The target is a putative transcriptional regulator from Micrococcales.

Target sequence: MRSAILSLLADGPANGYGLMKGIEERSGGIWRPSPGSVYPTLQQLTDEGLLEEVTTDGRAEHRLTDAGRNHVEEHREALDAAWAQLDESADEHVAFLQSMRKLVGVLKQLARDGSPEQRAAATAKVDALRKELYLLLAED

Starting minibinder sequence: SSAEEELEEFIAVLRKLAGKAIRRATRRARRAQRKFPGEAADLEEALEAKIEWIRRQFRDFEEELR

All structures and binding outcomes here are computer predictions, not measurements.

## Round 1

Does V13F+K50H leave predicted binding better or worse than the baseline, here the starting design?

Result: Far worse, so the baseline stays. In it, binder Val13 rests against target Leu133 and Tyr134, while binder Lys50 lies on target Ile30 and hydrogen-bonds to the Glu88 backbone. The variant cannot be placed reliably. Phenylalanine may be too bulky or histidine too short, but their effects cannot be separated.

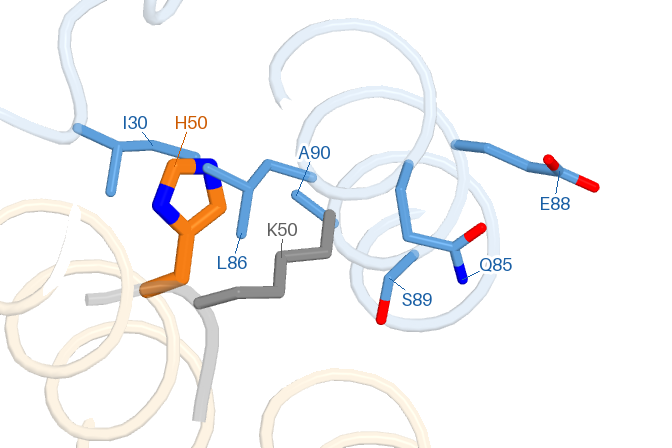
K50H, with the old side chain gray, the new one orange, and target residues including Ile30 and Glu88 blue. Only one of the repeated predictions is pictured each time, with dashes for its possible hydrogen bonds; the text goes by what most predictions agree on, which may be fewer bonds.

## Round 2

Does E39D+K50H disrupt the binder's association with the target?

Result: Yes, predicted association is severely disrupted. The binder's loop residue Glu39 normally touches target Ala78, but this variant finds no convincing position. K50H is common to both rounds so far, which casts suspicion on it without isolating it.

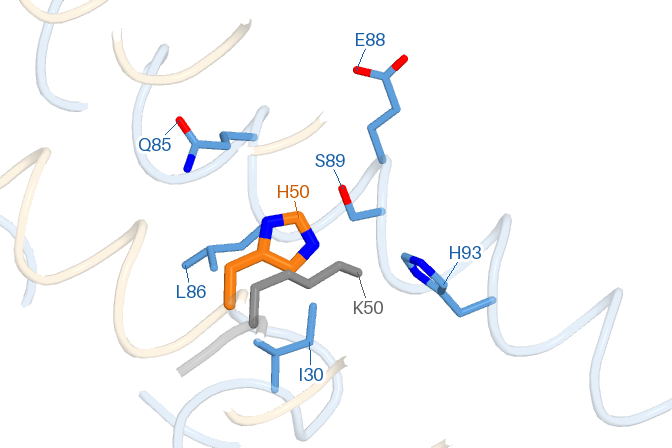
K50H near target Ile30, Glu88 and His93.

## Round 3

Is A21K expected to enhance or reduce affinity?

Result: It is expected to reduce it. Ala21, on the binder's first helix, sits against target His93, and with lysine the binding arrangement becomes uncertain. A long, charged side chain probably fits poorly where a methyl group suffices.

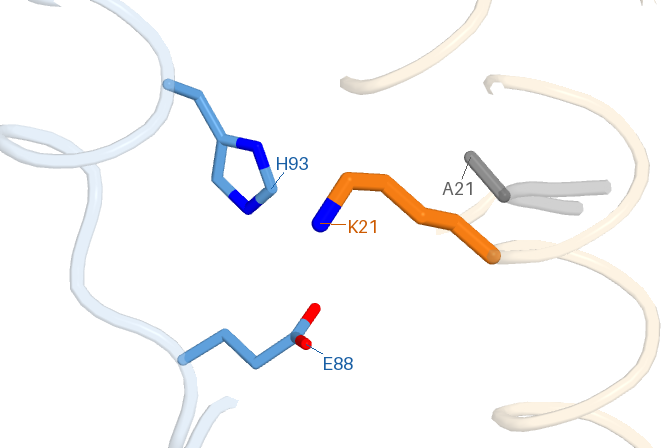
A21K beside target Glu88 and His93.

## Round 4

Is Q57D classed as affinity-enhancing, affinity-reducing or neutral?

Result: Affinity-reducing, by prediction. Gln57, on the binder's second helix, only grazes target Leu97 and Arg101, and the variant yields no dependable complex. Aspartate may put a charge near the leucine while being too short to pair well with the arginine.

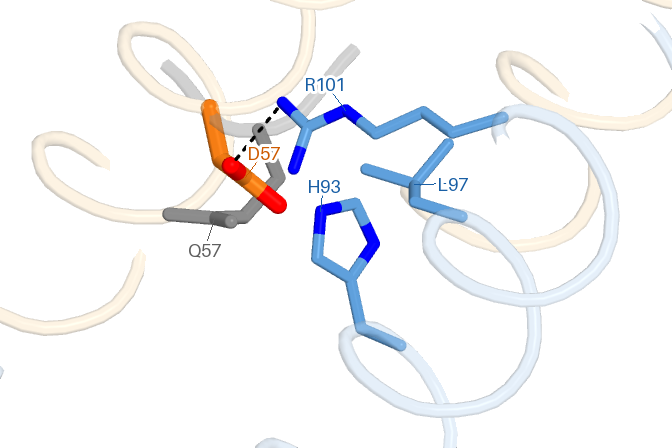
Q57D with target His93, Leu97 and Arg101.

## Round 5

At best estimate, does E45D strengthen, weaken or preserve binding?

Result: It preserves predicted binding, and the baseline stays. Binder Glu45 contacts target Met1 and Trp31 and hydrogen-bonds to the Met1 backbone, whereas the shorter aspartate just brushes Met1. New hydrogen bonds elsewhere, to target His75 and the Asp87 backbone, may offset this and other losses.

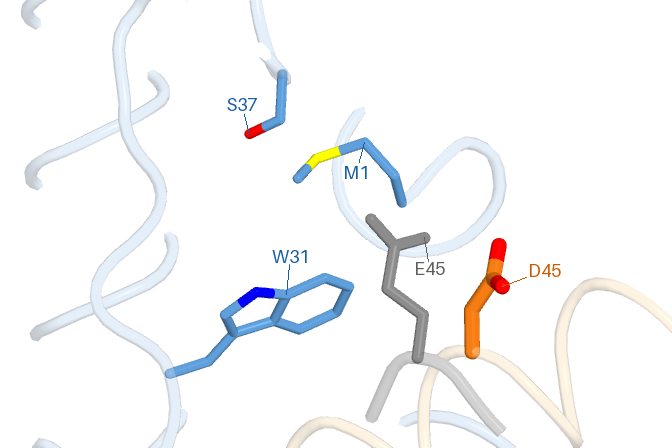
E45D with target Met1, Trp31 and Ser37.

## Round 6

Does A21K+L65H bind better or worse than the baseline?

Result: Worse, as modelled. Binder Ala21 and Leu65 ordinarily meet target His93 and Val104, respectively, but no trustworthy arrangement emerges for the variant. A21K is unfavorable alone, so this says little about histidine at position 65.

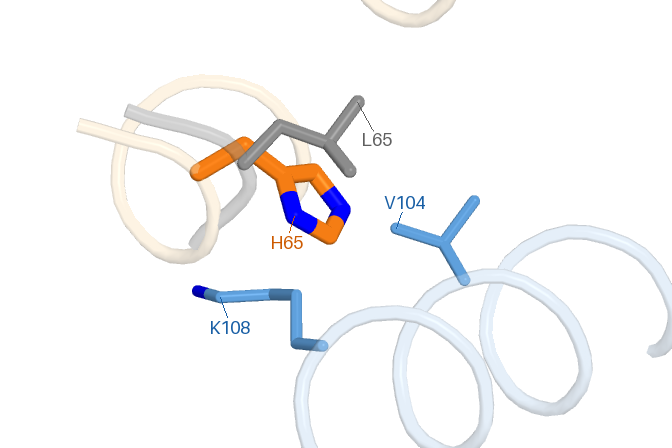
L65H near target Val104 and Lys108.

## Round 7

Does A18E disrupt association with the target?

Result: No, predicted association is promoted, and A18E joins the baseline. Neither alanine nor glutamate here keeps steady contact with the target. Elsewhere, binder Arg24 and Lys50 gain hydrogen bonds to the backbones of target Ala90 and Asp87, and binder Glu64 meets target Arg101. Binder Glu6 loses its salt bridge to target Arg130. The benefit seems indirect, perhaps a change in how the helices sit.

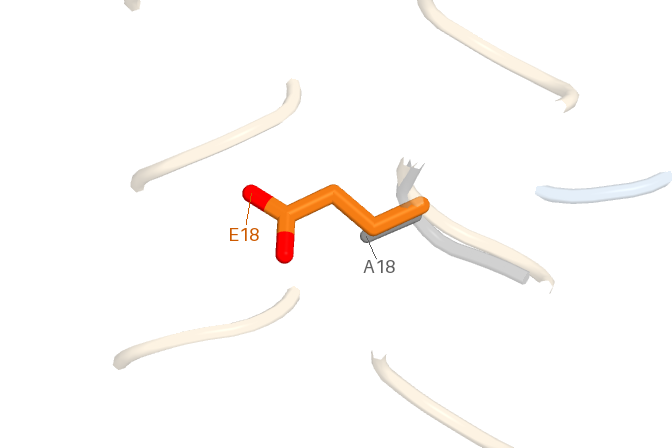
A18E, with no target residue close enough to draw.

## Round 8

Should A46V be expected to raise or lower affinity?

Result: It is expected to raise it, and A46V is carried forward. Binder Ala46 touches target Gln85 and Leu86. Valine keeps both and also reaches target Trp31 and Ala82, suggesting that its extra methyl groups fill a largely nonpolar gap.

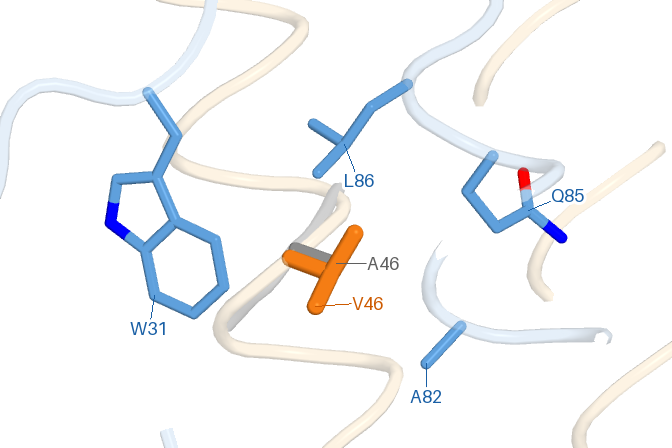
A46V among target Trp31, Ala82, Gln85 and Leu86.

## Round 9

Does A29V count as enhancing, reducing or neutral for affinity?

Result: Neutral in the prediction, so it is not kept. Valine turns a glancing contact with target Gln85 into a fuller one, but binder Asp42 loses hydrogen bonds to the backbones of target Met1 and Arg2. These changes may cancel.

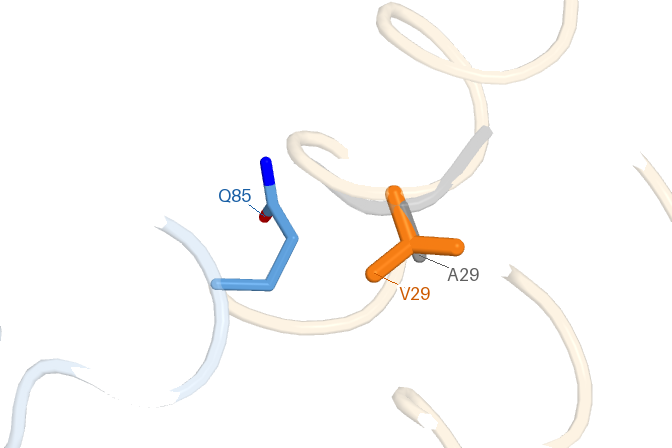
A29V beside target Gln85.

## Round 10

Is A25L likely to strengthen, weaken or preserve binding?

Result: It weakens predicted binding. Binder Ala25 skims target Gln85, and leucine, despite its size, only skims Gln85 and Glu88. Among other shifts, binder Val46 leaves target Ala82 and binder Asp60 loses a salt bridge to target Arg101. The bulk seems to unsettle the fit for little return.

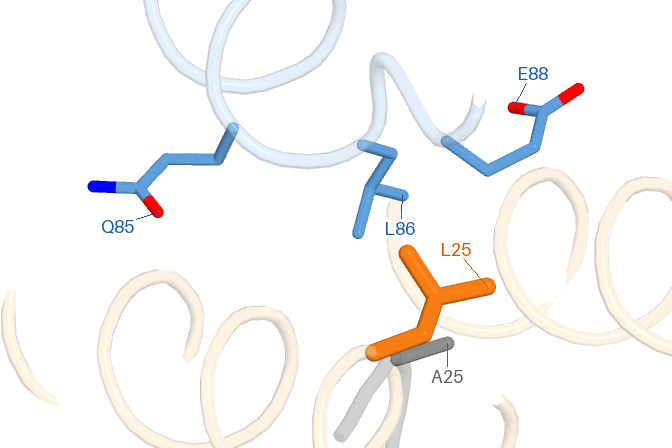
A25L near target Gln85, Leu86 and Glu88.

## Round 11

With A49L, does the binder hold the target more or less tightly than the baseline does?

Result: Far less tightly, by prediction. Both alanine and leucine lie against target Trp31, but with leucine, binder Glu45 loses its packing against target Met1 and Trp31, as does binder Asp42 against target Ser3. The larger side chain may prop this stretch of helix away from the target.

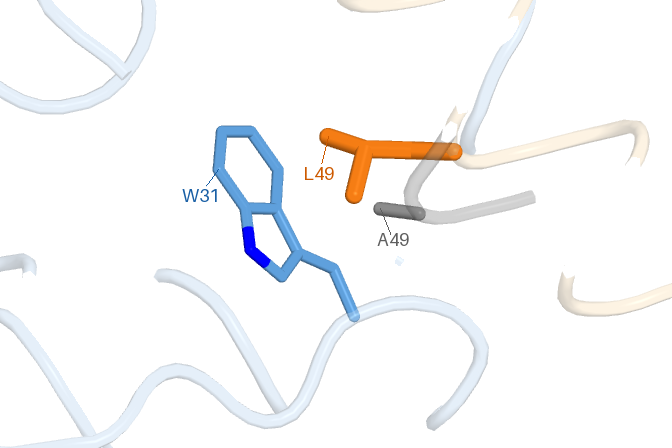
A49L beside target Trp31.

## Round 12

Is association disrupted by A21L?

Result: Yes, modelled association is badly disrupted. In this baseline, binder Ala21 lightly touches target Asp91, His93 and Val94. Leucine presses on His93, while binder Lys20 loses that residue and binder Leu17 loses target Phe96. New contacts at binder Glu64 apparently do not compensate. As with lysine, crowding is a plausible cause.

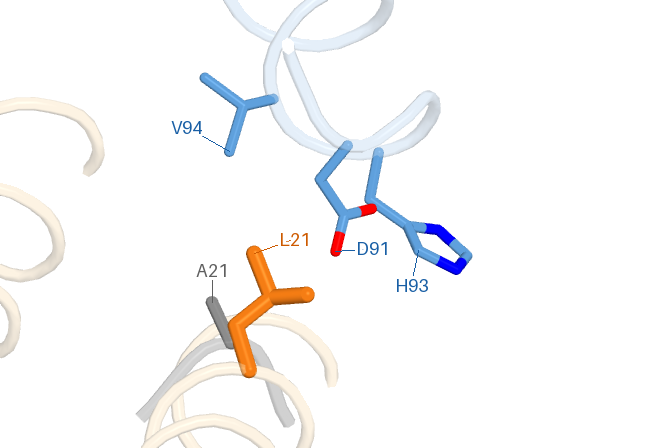
A21L with target Asp91, His93 and Val94.

## Round 13

Is F58W+F61Y expected to be affinity-enhancing or affinity-reducing?

Result: It is expected to be strongly reducing. At binder position 58, tryptophan keeps target Leu97 and adds His93 and Val94. At position 61, tyrosine keeps target Leu97 and Arg101 but gives up Met100 and Val104. Its hydroxyl may suit that greasy patch poorly, or the tryptophan may displace the helix.

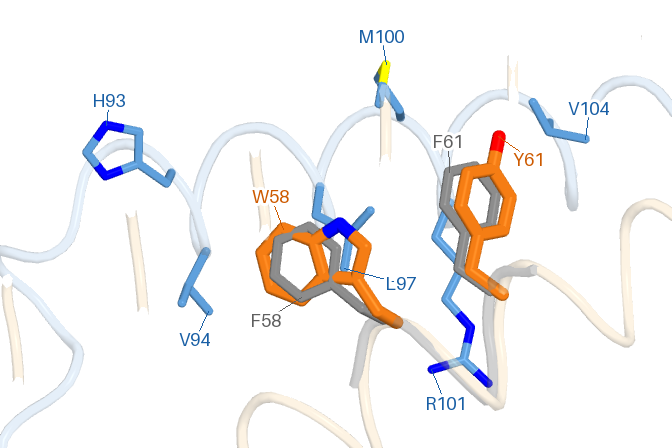
F58W+F61Y with target His93, Val94, Leu97, Met100, Arg101 and Val104.

## Round 14

How is E39H+E64M classed: enhancing, reducing or neutral?

Result: Affinity-enhancing as computed, and both mutations enter the baseline. Binder His39 retains the contact with target Ala78 and adds packing and a hydrogen bond with His75. Binder Met64 gives up glutamate's salt bridge to target Arg101 but still lies against it, keeps a backbone hydrogen bond to Lys108, and adds nonpolar contact with Val104. Binder Asp60 also loses its bridge to target Arg101. Either mutation, or both, could supply the gain.

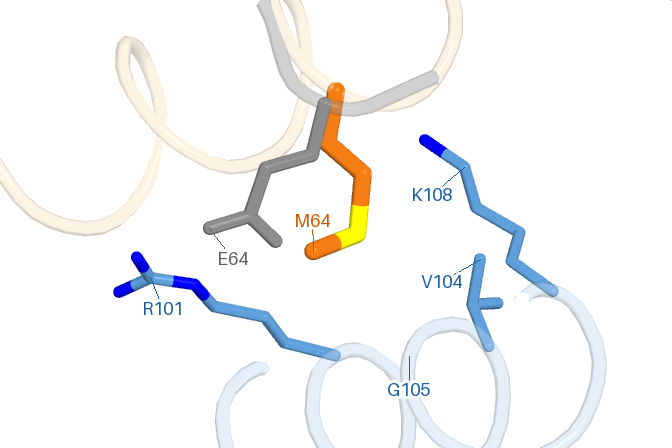
E64M with target Arg101, Val104, Gly105 and Lys108.

## Round 15

On this baseline, does A29V strengthen, weaken or preserve binding?

Result: It preserves predicted binding and is again left out. Side-chain contact with target Gln85 replaces the backbone hydrogen bond of binder Ala29 to that residue, while binder Val46 loses target Ala82. The trade appears about even.

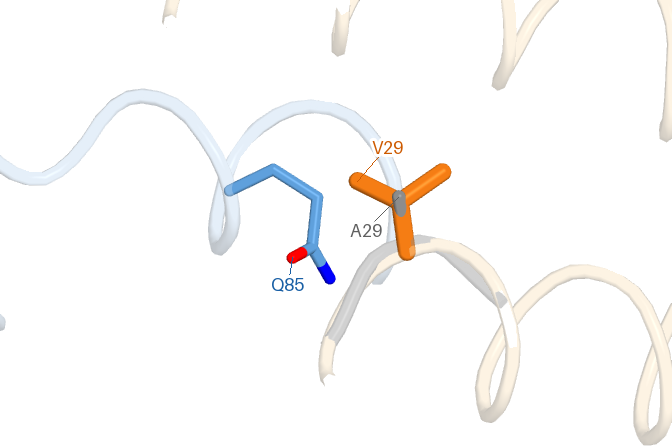
A29V next to target Gln85.

## Round 16

Is binding better or worse with A21W?

Result: Far worse, as modelled. Tryptophan reaches target His93 and Leu97, but binder Lys20 loses target His93, and binder Arg24 swaps its hydrogen bond from the target's Ala90 backbone to His93. Lysine, leucine and tryptophan all fare poorly here, which points to size as the problem.

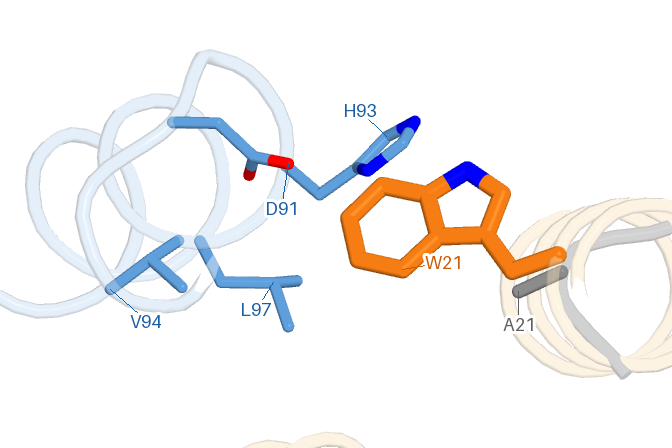
A21W with target Asp91, His93, Val94 and Leu97.

## Round 17

Does F36W+F61N disrupt association?

Result: Yes, predicted association suffers greatly. Binder Trp36 covers target Glu77, Ala78 and Ala81, as phenylalanine does. Binder Asn61 keeps only target Leu97, losing Met100, Arg101 and Val104. A small polar residue on that patch is the likelier cause, though neither mutation is tested alone.

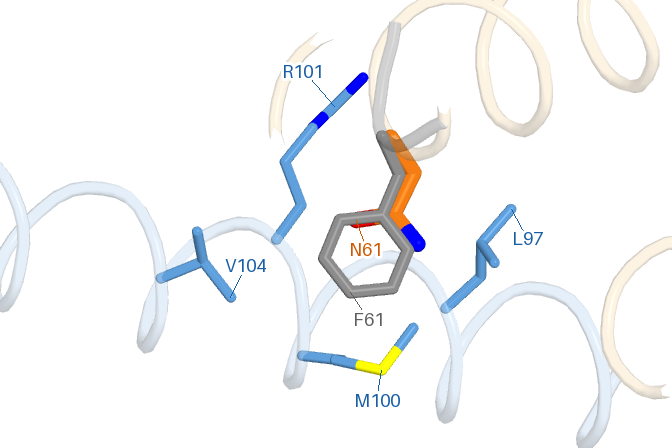
F61N with target Leu97, Met100, Arg101 and Val104.

## Round 18

Is Q57E expected to enhance or reduce affinity?

Result: Neither is expected, and the baseline stays. Where binder Gln57 makes only faint contacts, glutamate hydrogen-bonds to target Gln98 and forms a salt bridge with Arg101. The cost of shedding water may cancel those gains. Its longer reach may explain why it is tolerated where aspartate is not, although the baselines differ.

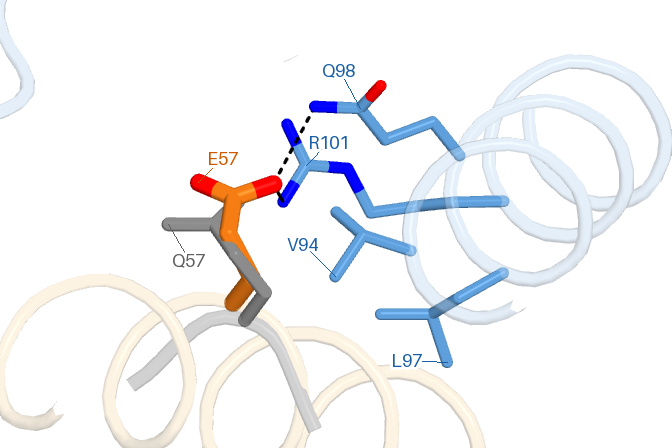
Q57E with target Val94, Leu97, Gln98 and Arg101.

## Round 19

What is the best estimate for D42L: binding strengthened, weakened or preserved?

Result: Preserved, by this prediction, and the mutation is not kept. Binder Asp42 hydrogen-bonds to the backbone of target Met1, Arg2 and Ser3, and to the Ser3 side chain. Leucine instead nestles against target Ser3 and Ala82, so packing may substitute for the polar network.

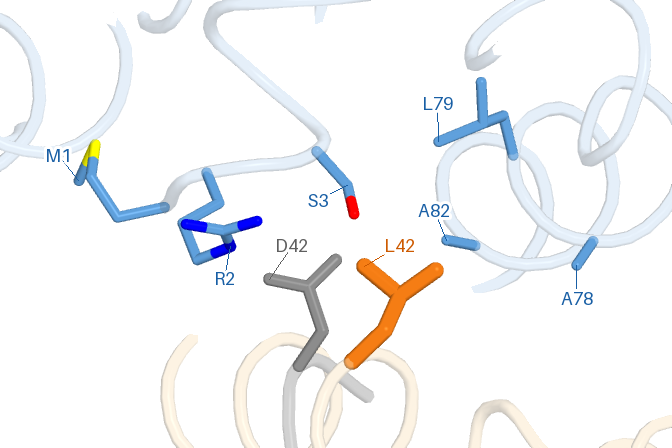
D42L with target Met1, Arg2, Ser3 and Ala82.

## What does this target want from a binder?

The best design carries A18E+E39H+A46V+E64M and is predicted to bind far better than the start, with a confidently modelled interface.

Final sequence: SSAEEELEEFIAVLRKLEGKAIRRATRRARRAQRKFPGHAADLEEVLEAKIEWIRRQFRDFEEMLR

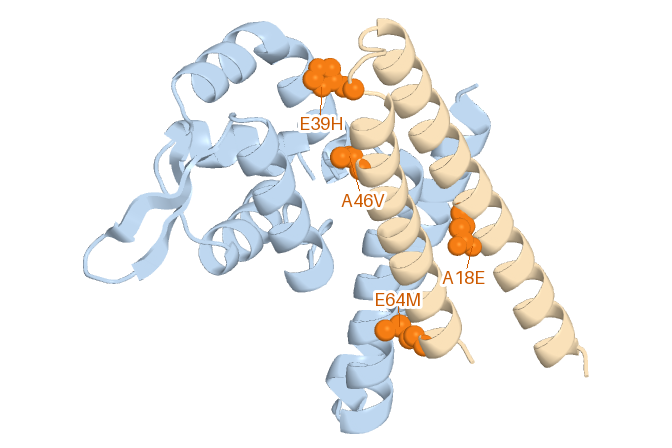
The final complex, with the target pale blue, the binder pale orange and the side chains of A18E+E39H+A46V+E64M as orange spheres.

The predictions favor nonpolar cover of two target patches. At target Trp31, Ala82 and Leu86, they favor valine at binder position 46 beside a small Ala49. Across target Leu97, Met100 and Val104, they favor keeping binder Phe58 and Phe61, although the evidence comes from paired mutations. Binder Phe36 and Trp53 add aromatic contacts near target Ala78 and Ile30, respectively.

Around these patches, they favor binder His39 and Met64 as a pair, and Glu18 despite its lack of steady contact. Binder Lys50, which reaches the target backbone, is probably worth keeping. Binder positions 29, 42, 45 and 57 each tolerate a substitution without benefit, though aspartate at 57 is disfavored.

Above all, the predictions argue against enlarging binder Ala21, Ala25 or Ala49. Extra bulk appears to help where it fills a gap and leaves neighboring contacts intact.